The target is a TrmB family transcriptional regulator from Staphylococcus.

Target sequence: MTLEQRVLLAFENAEQFTYKDVANEFQIKQQYAKTILSRLKTKEKIESTDKGFWKVIQNEITYSTNERKKQVLQEQFEHLAELNQESTDATEIEERIKLMIRLANLF

Starting binder, the first baseline: SDDIDEKDLTPEEKKELRKFARAFKKIIRRLARVDLRKLRLVKSGKYTEEEKRNYKKSVEKINAEFNKVSRRHHRYLRRIRRRIAAQN

Here is the predicted structure of the unmutated complex.
């Protein structure tokens, strides 16, 4: 588990936290804690609640909206539709069919 | 930031989005059936140059339909996002 993931887990339920709280929790330098929080903000994993205060975003979408997931699956369909169209190998064709059936069931 | 929370969807929006999901599922299954037909032709030694052209036309038609539904889905999601933004 990465340090960024450990920060998210440790402060998941915190009303707010600071870079000093992160530095203390993980025994790291304050400047390195600021760097980690900057990365997490850029990735939209935390948001500012006030100047110098942070909160973990509870509604992170990586698993939460059916519609965002479907947009990714649409892109996967385009890849799959182009994959190995020229193939006459029965095993490759069968694997492509299995992938399509799996993809259809995720919609 | 661009994502839509399910709790912010109206019942009508949920119903329409389920229609899109069913449409995508149907189109993907149709492509799987086209590949199954190709598989049968390959195994029986009947995958001629004519059947190869038929396969490519079928895949092209299915891809075009999928892209059309995808564009409509994207526009519908954008409409929902504008509604939510206007309420905030």
């Amino acid at each position: 588990m990465t340090l960024e993931q450990r920060v998210l887990l440790a402060f998941e339920n915190a009303e707010q936290f600071t870079y000093k709280d992160v530095a203390n929790e993980f025994q790291i330098k304050q400047q390195y804690a600021k760097t980690i929080l900057s990365r997490l903000k850029t990735k939209e994993k935390i948001e500012s609640t006030d100047k110098g205060f942070w909160k973990v975003i509870q509604n992170e979408i990586t698993y939460s909206t059916n519609e965002r997931k479907k947009q990714v699956l649409q892109e996967q369909f385009e890849h799959l539709a182009e994959l190995n169209q020229e193939s006459t190998d029965a095993t490759e064709i069968e694997e492509r069919i299995k992938l399509m059936i799996r993809l259809a069931n995720l919609f | 930031s661009d994502d839509i929370d399910e709790k912010d969807l109206t019942p009508e929006e949920k119903k329409e989005l389920r229609k899109f999901a069913r449409a995508f599922k149907k189109i993907i299954r149709r492509l799987a059936r086209v590949d199954l037909r190709k598989l049968r032709l390959v195994k029986s030694g009947k995958y001629t140059e004519e059947e190869k052209r038929n396969y490519k036309k079928s895949v092209e038609k299915i891809n075009a339909e999928f892209n059309k539904v995808s564009r409509r889905h994207h526009r519908y999601l954008r409409r929902i996002r504008r509604r939510i933004a206007a309420q905030n």

All structures and outcomes here are model-based predictions, untested by experiment.

## Mutant 1

Phe24Asp and Phe66Met replace binder rings that both touch target Gln74, with Phe24 also against target Phe107 and Phe66 against target Phe77. Is this mutant predicted to retain less affinity than the baseline?

Prediction: Yes, less. No reliable binding pose emerges. A charge beside an aromatic ring is a plausible cause, but either replacement could be responsible.

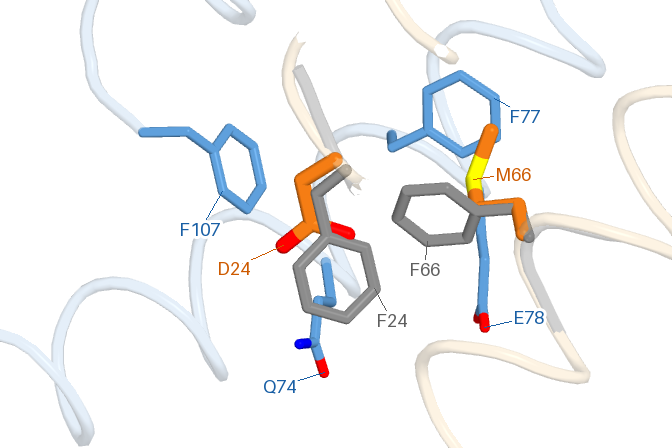
Phe24Asp and Phe66Met near target Gln74, Phe77 and Phe107, with old side chains gray, new ones orange and target residues blue. Dashes in these pictures mark polar contacts in a single prediction; only those that persist from model to model count as bonds in the text.

## Mutant 2

Binder Leu31 rests against target Phe77, Ala81 and Met100, while Val59 grazes target Ala81 and Gln85. What would you expect Leu31Phe with Val59Leu to do to binding?

Prediction: Probably weaken it. The binder's placement becomes uncertain. Both replacements add bulk near target Ala81 and may crowd it.

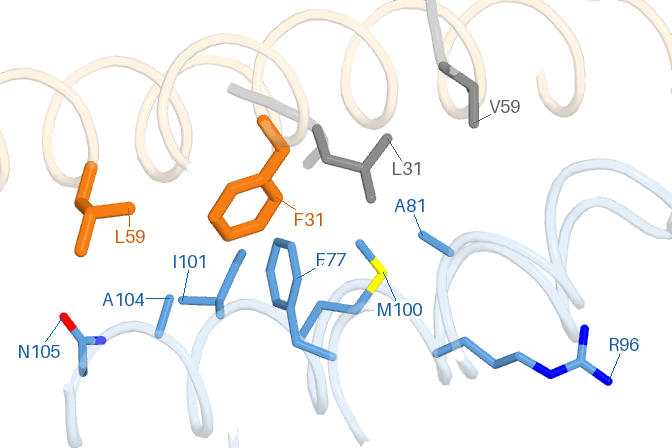
Leu31Phe and Val59Leu near target Phe77, Ala81 and Met100.

## Mutant 3

Leu17Trp and Lys25Trp alter the binder's first helix, where Leu17 has no lasting target contact and Lys25 meets target Ala104. Should this count as a downgrade?

Prediction: Yes, a large one. The model cannot settle on a complex, perhaps because one or both bulky rings lack room.

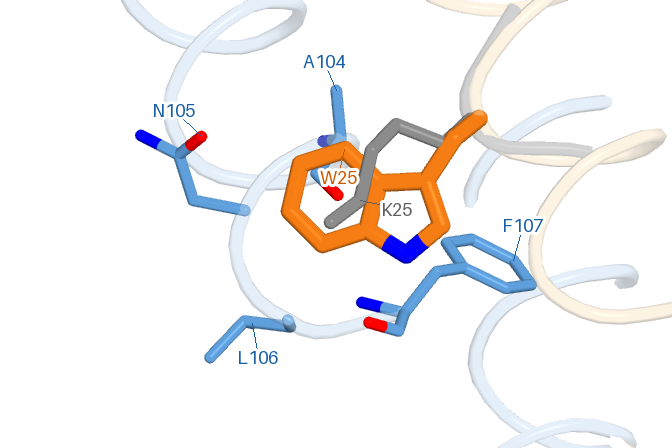
Lys25Trp near target Ala104, Asn105 and Phe107.

## Mutant 4

Binder Asp35 lies against target Ile97 and Met100 and forms a salt bridge with target Arg96, to which binder Tyr55 hydrogen-bonds. Asp35Thr with Tyr55Gln: gain, loss or wash?

Prediction: Loss. No convincing pose remains. Changing both partners of target Arg96 may remove useful polar pairing.

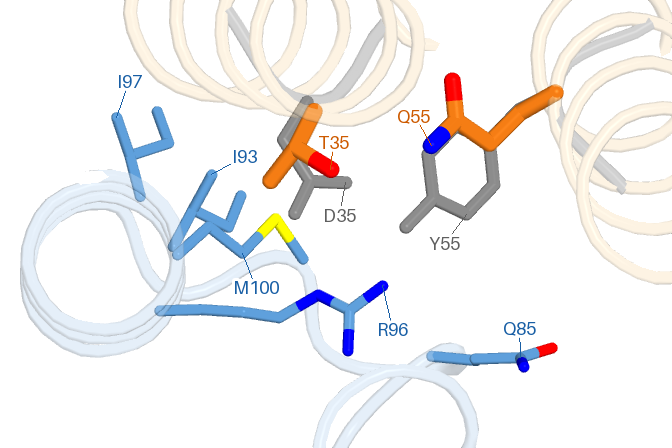
Asp35Thr and Tyr55Gln near target Arg96, Ile97 and Met100.

## Mutant 5

Binder Leu39 nestles against target Ala90, Ile93 and Glu94, and His73 hydrogen-bonds to target Gln74. Does Leu39Phe with His73Arg lower the predicted affinity?

Prediction: Yes, it does. The docking becomes unreliable. A ring may fit poorly in leucine's place, though the arginine could equally be at fault.

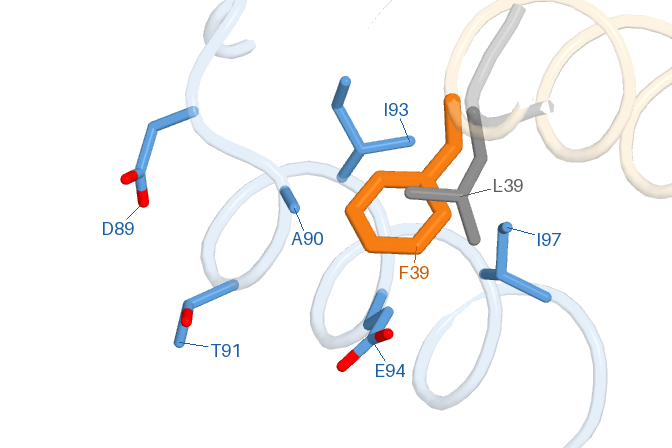
Leu39Phe near target Ala90, Ile93 and Glu94.

## Mutant 6

Binder Ala21 brushes target Phe107, and Phe66 presses against target Gln74 and Phe77. How would you expect Ala21Asp with Phe66Leu to affect binding?

Prediction: Probably strengthen it greatly, making this the new baseline. Asp21 forms a salt bridge with target Lys70, and Leu66 meets target Glu78. The binder shifts: Asp35 trades its salt bridge with target Arg96 for a hydrogen bond to target Asn84, whose backbone binder Lys38 now also reaches. Binder Ile28 and Val42 leave target Leu103 and Thr88, respectively. The new charge pair and the smaller side chain may both help the helices settle.

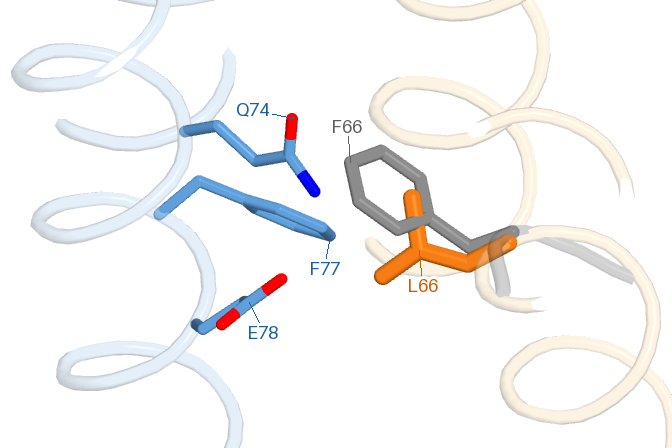
Phe66Leu near target Gln74, Phe77 and Glu78.

## Mutant 7

Asp2His changes a binder loop residue that touches target Ser64 and hydrogen-bonds to the backbone of target Thr65. Is it a downgrade?

Prediction: No, essentially a lateral move, and Asp2 stays. Histidine only skims target Thr62, suggesting that the original contacts at this chain end contribute little.

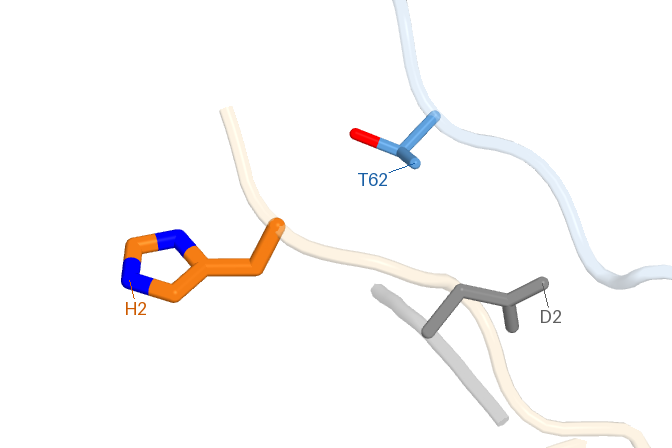
Asp2His near target Thr62.

## Mutant 8

Binder Ile28 sits among target Phe77, Met100, Ala104 and Phe107, and Leu39 among target Ala90, Ile93, Glu94 and Ile97. Ile28Phe with Leu39Lys: gain, loss or wash?

Prediction: A large loss, with no dependable pose. The ring may overfill one largely nonpolar site, while lysine brings charge into another.

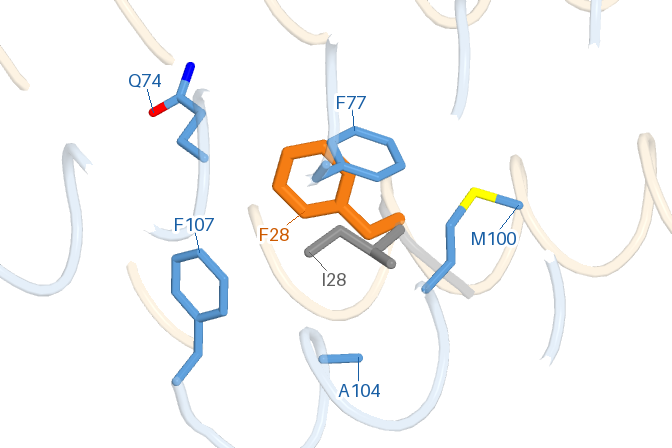
Ile28Phe near target Phe77, Met100, Ala104 and Phe107.

## Mutant 9

Arg78Phe and Arg82Lys alter the binder's second helix, where Arg78 grazes target Glu12 and Asn13, and Arg82 target Leu9. Is less affinity expected?

Prediction: No, about the same, so the baseline stands. Phe78 brushes target Ile61 and Lys82 makes no persistent contact. Both positions seem peripheral.

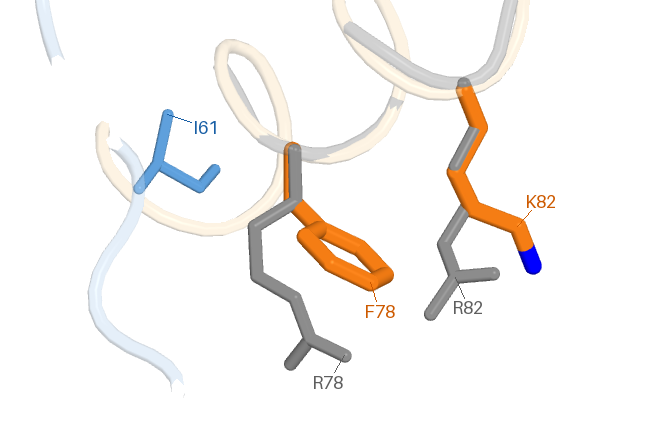
Arg78Phe and Arg82Lys with target Ile61.

## Mutant 10

Binder Lys25 lies lightly against target Ala104 and Phe107 in the baseline. What would you expect from Lys25Phe alone?

Prediction: Probably much weaker binding, with no well-defined complex. Such light contacts do not explain the effect. Together with the tryptophan mutant, it suggests that this position accommodates a flexible, charged chain better than a rigid ring.

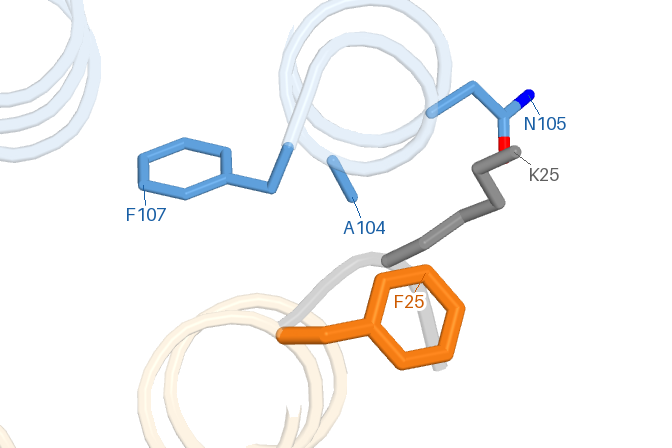
Lys25Phe near target Ala104, Asn105 and Phe107.

## Mutant 11

Asn63Met replaces a residue in the binder's second helix that only just reaches target Gln85. Should it be considered a downgrade?

Prediction: No, an upgrade, and it joins the baseline. Methionine makes light contact with target Phe77, Glu78 and Ala81. Its flexible, nonpolar chain probably suits this patch better than a short amide does.

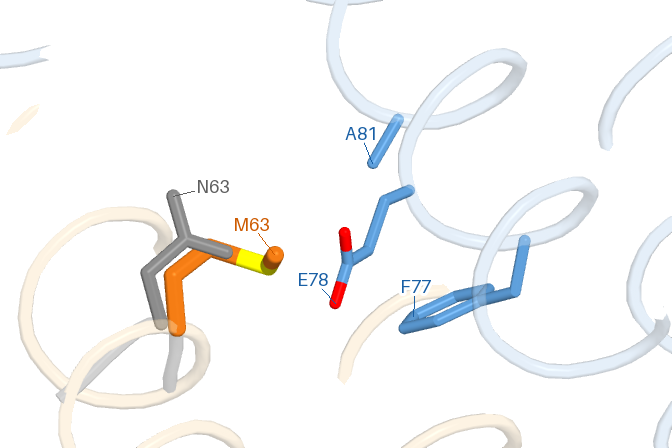
Asn63Met near target Phe77, Glu78 and Ala81.

## Mutant 12

Binder Leu31 still contacts target Phe77, Ala81 and Met100, while Asn67 skims target Thr42 and Lys43. Leu31Arg with Asn67Tyr: gain, loss or wash?

Prediction: Gain, and both are carried forward. Arg31 keeps leucine's contacts and adds a hydrogen bond to the backbone of target Ala81; Tyr67 grazes target Glu78. Binder Ala32 gains contact with target Met100 and Ile101, and Met63 settles against target Phe77, although Asp35 packs less closely with target Asn84. Arginine plausibly offers both a nonpolar stem and a bonding tip, but tyrosine may share the credit.

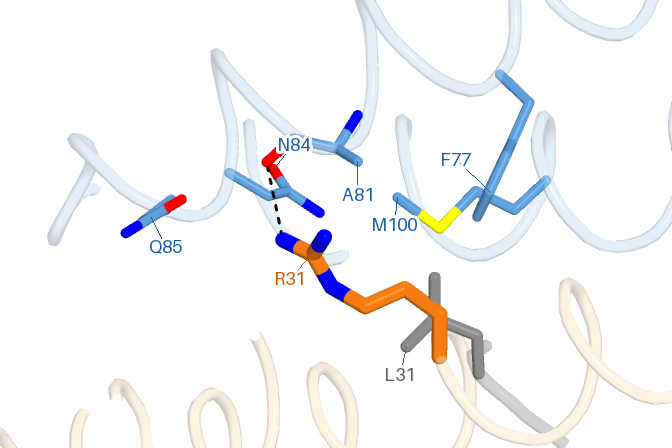
Leu31Arg near target Phe77, Ala81 and Met100.

## Mutant 13

Arg31Leu restores the binder's leucine beside target Phe77, Ala81 and Met100. Lys38Phe replaces a residue that leans on target Ile93 and hydrogen-bonds to the backbone of target Asn84, Gln85 and Ser87. Does the pair lower predicted affinity?

Prediction: Yes, sharply, and no credible pose survives. Neither new side chain can donate a hydrogen bond. Since Leu31 served in earlier baselines, Lys38Phe is the stronger suspect.

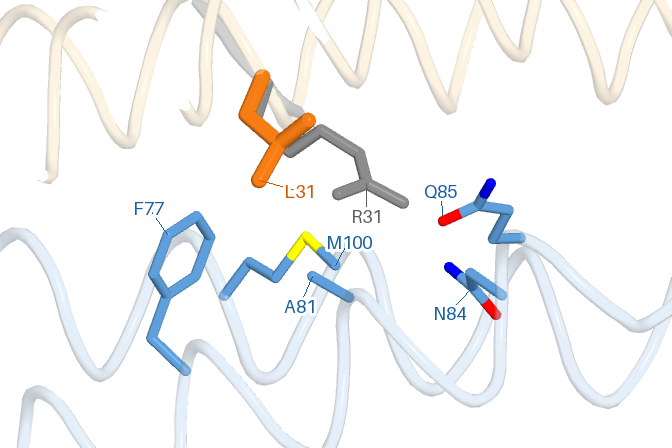
Arg31Leu near target Phe77, Ala81 and Met100.

## Mutant 14

Binder Leu36 rests on target Ile97. What, if anything, would you expect Leu36Met to do to binding?

Prediction: Probably nothing, so Leu36 remains. Methionine keeps the same contact, and either nonpolar chain appears adequate.

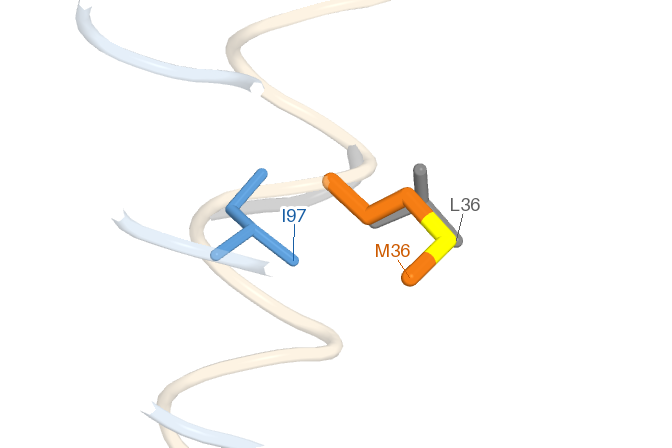
Leu36Met beside target Ile97.

## Mutant 15

Lys38Gln changes the binder residue touching target Ile93 and bonding to the backbone of target Asn84, Gln85 and Ser87. Arg82His changes one with no lasting contact in this baseline. Is this mutant a downgrade?

Prediction: Yes. Gln38 retains only the bond to target Ser87, His82 stays clear of the target, and binder Ala32 loses target Ile101. The likely cause is that shorter, neutral glutamine cannot match lysine's charged tip among backbone carbonyls.

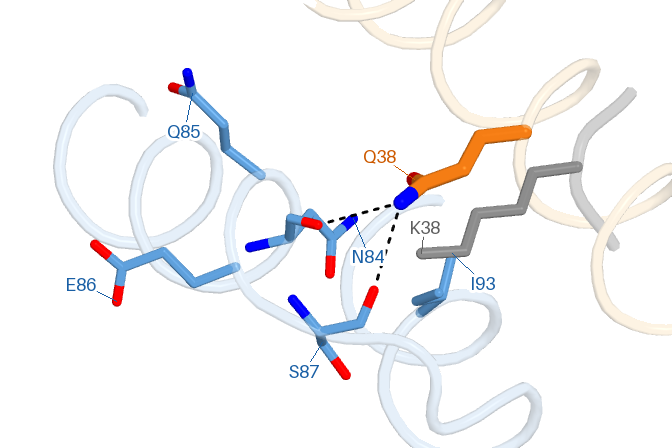
Lys38Gln near target Asn84, Gln85, Ser87 and Ile93.

## Mutant 16

Binder Arg78 now brushes target Ile61, while Arg82 has no regular partner. Arg78Lys with Arg82Ala: gain, loss or wash?

Prediction: Wash, leaving the baseline unchanged. Lys78 keeps the faint contact and Ala82 adds none, again suggesting tolerant positions.

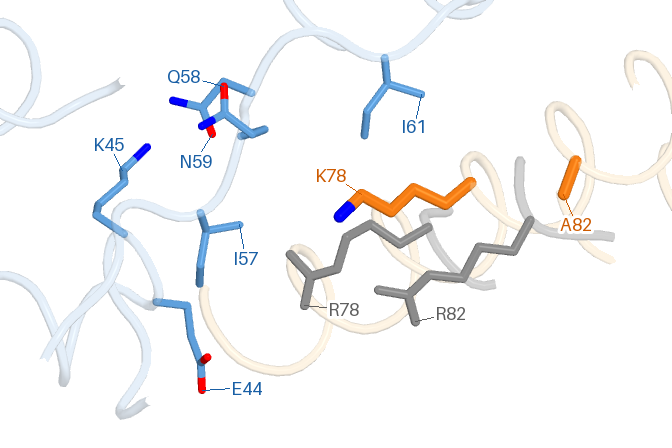
Arg78Lys and Arg82Ala near target Ile57, Asn59 and Ile61.

## Mutant 17

Binder Leu39 contacts target Ala90, Ile93, Glu94 and Ile97, and Tyr47, in a binder loop, covers target Thr88. Is Leu39Arg with Tyr47Thr expected to retain less affinity?

Prediction: Yes, far less. The model finds no trustworthy arrangement. A charge may sit badly against the isoleucines despite nearby target Glu94, and threonine may be too short to replace the ring.

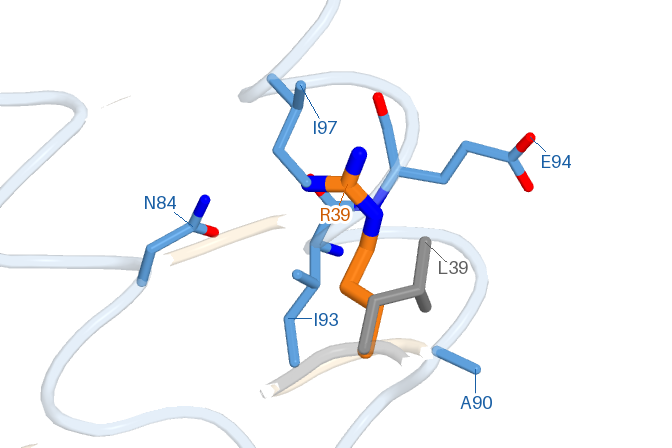
Leu39Arg near target Ala90, Ile93, Glu94 and Ile97.

## What the predictions favor

The best design is mutant 12, which carries Ala21Asp, Leu31Arg, Asn63Met, Phe66Leu and Asn67Tyr. It is predicted to bind far better than the start, with a confidently modelled interface.

Final sequence: SDDIDEKDLTPEEKKELRKFDRAFKKIIRRRARVDLRKLRLVKSGKYTEEEKRNYKKSVEKIMAELYKVSRRHHRYLRRIRRRIAAQN

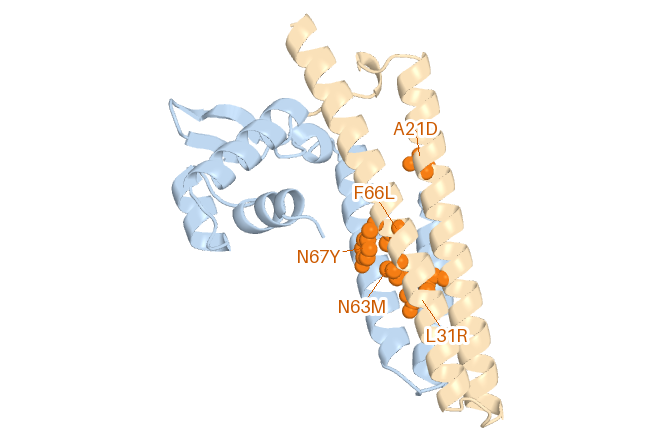
The final complex, with the target pale blue, the binder pale orange and side chains differing from the start as orange spheres.

The predictions favor moderately sized nonpolar side chains on the target's helical face: binder Ile28, Met63 and Leu66 around target Phe77, and Leu39 against target Ile93 and Ile97. Binder position 36 accepts leucine or methionine, and Phe24 stays against target Phe107.

Around these, the favored polar residues have specific partners: binder Asp21 with target Lys70, Asp35 with target Asn84, Arg31 with the backbone of target Ala81, and Lys38 with the backbone of target Asn84, Gln85 and Ser87. Binder positions 2, 78 and 82 appear to matter little.

The clearest thing to avoid is an aromatic ring at binder position 25. Rings at 28, 31 or 39, positive charge at 39, and replacing Lys38 also look unfavorable, though each was tried only alongside another replacement.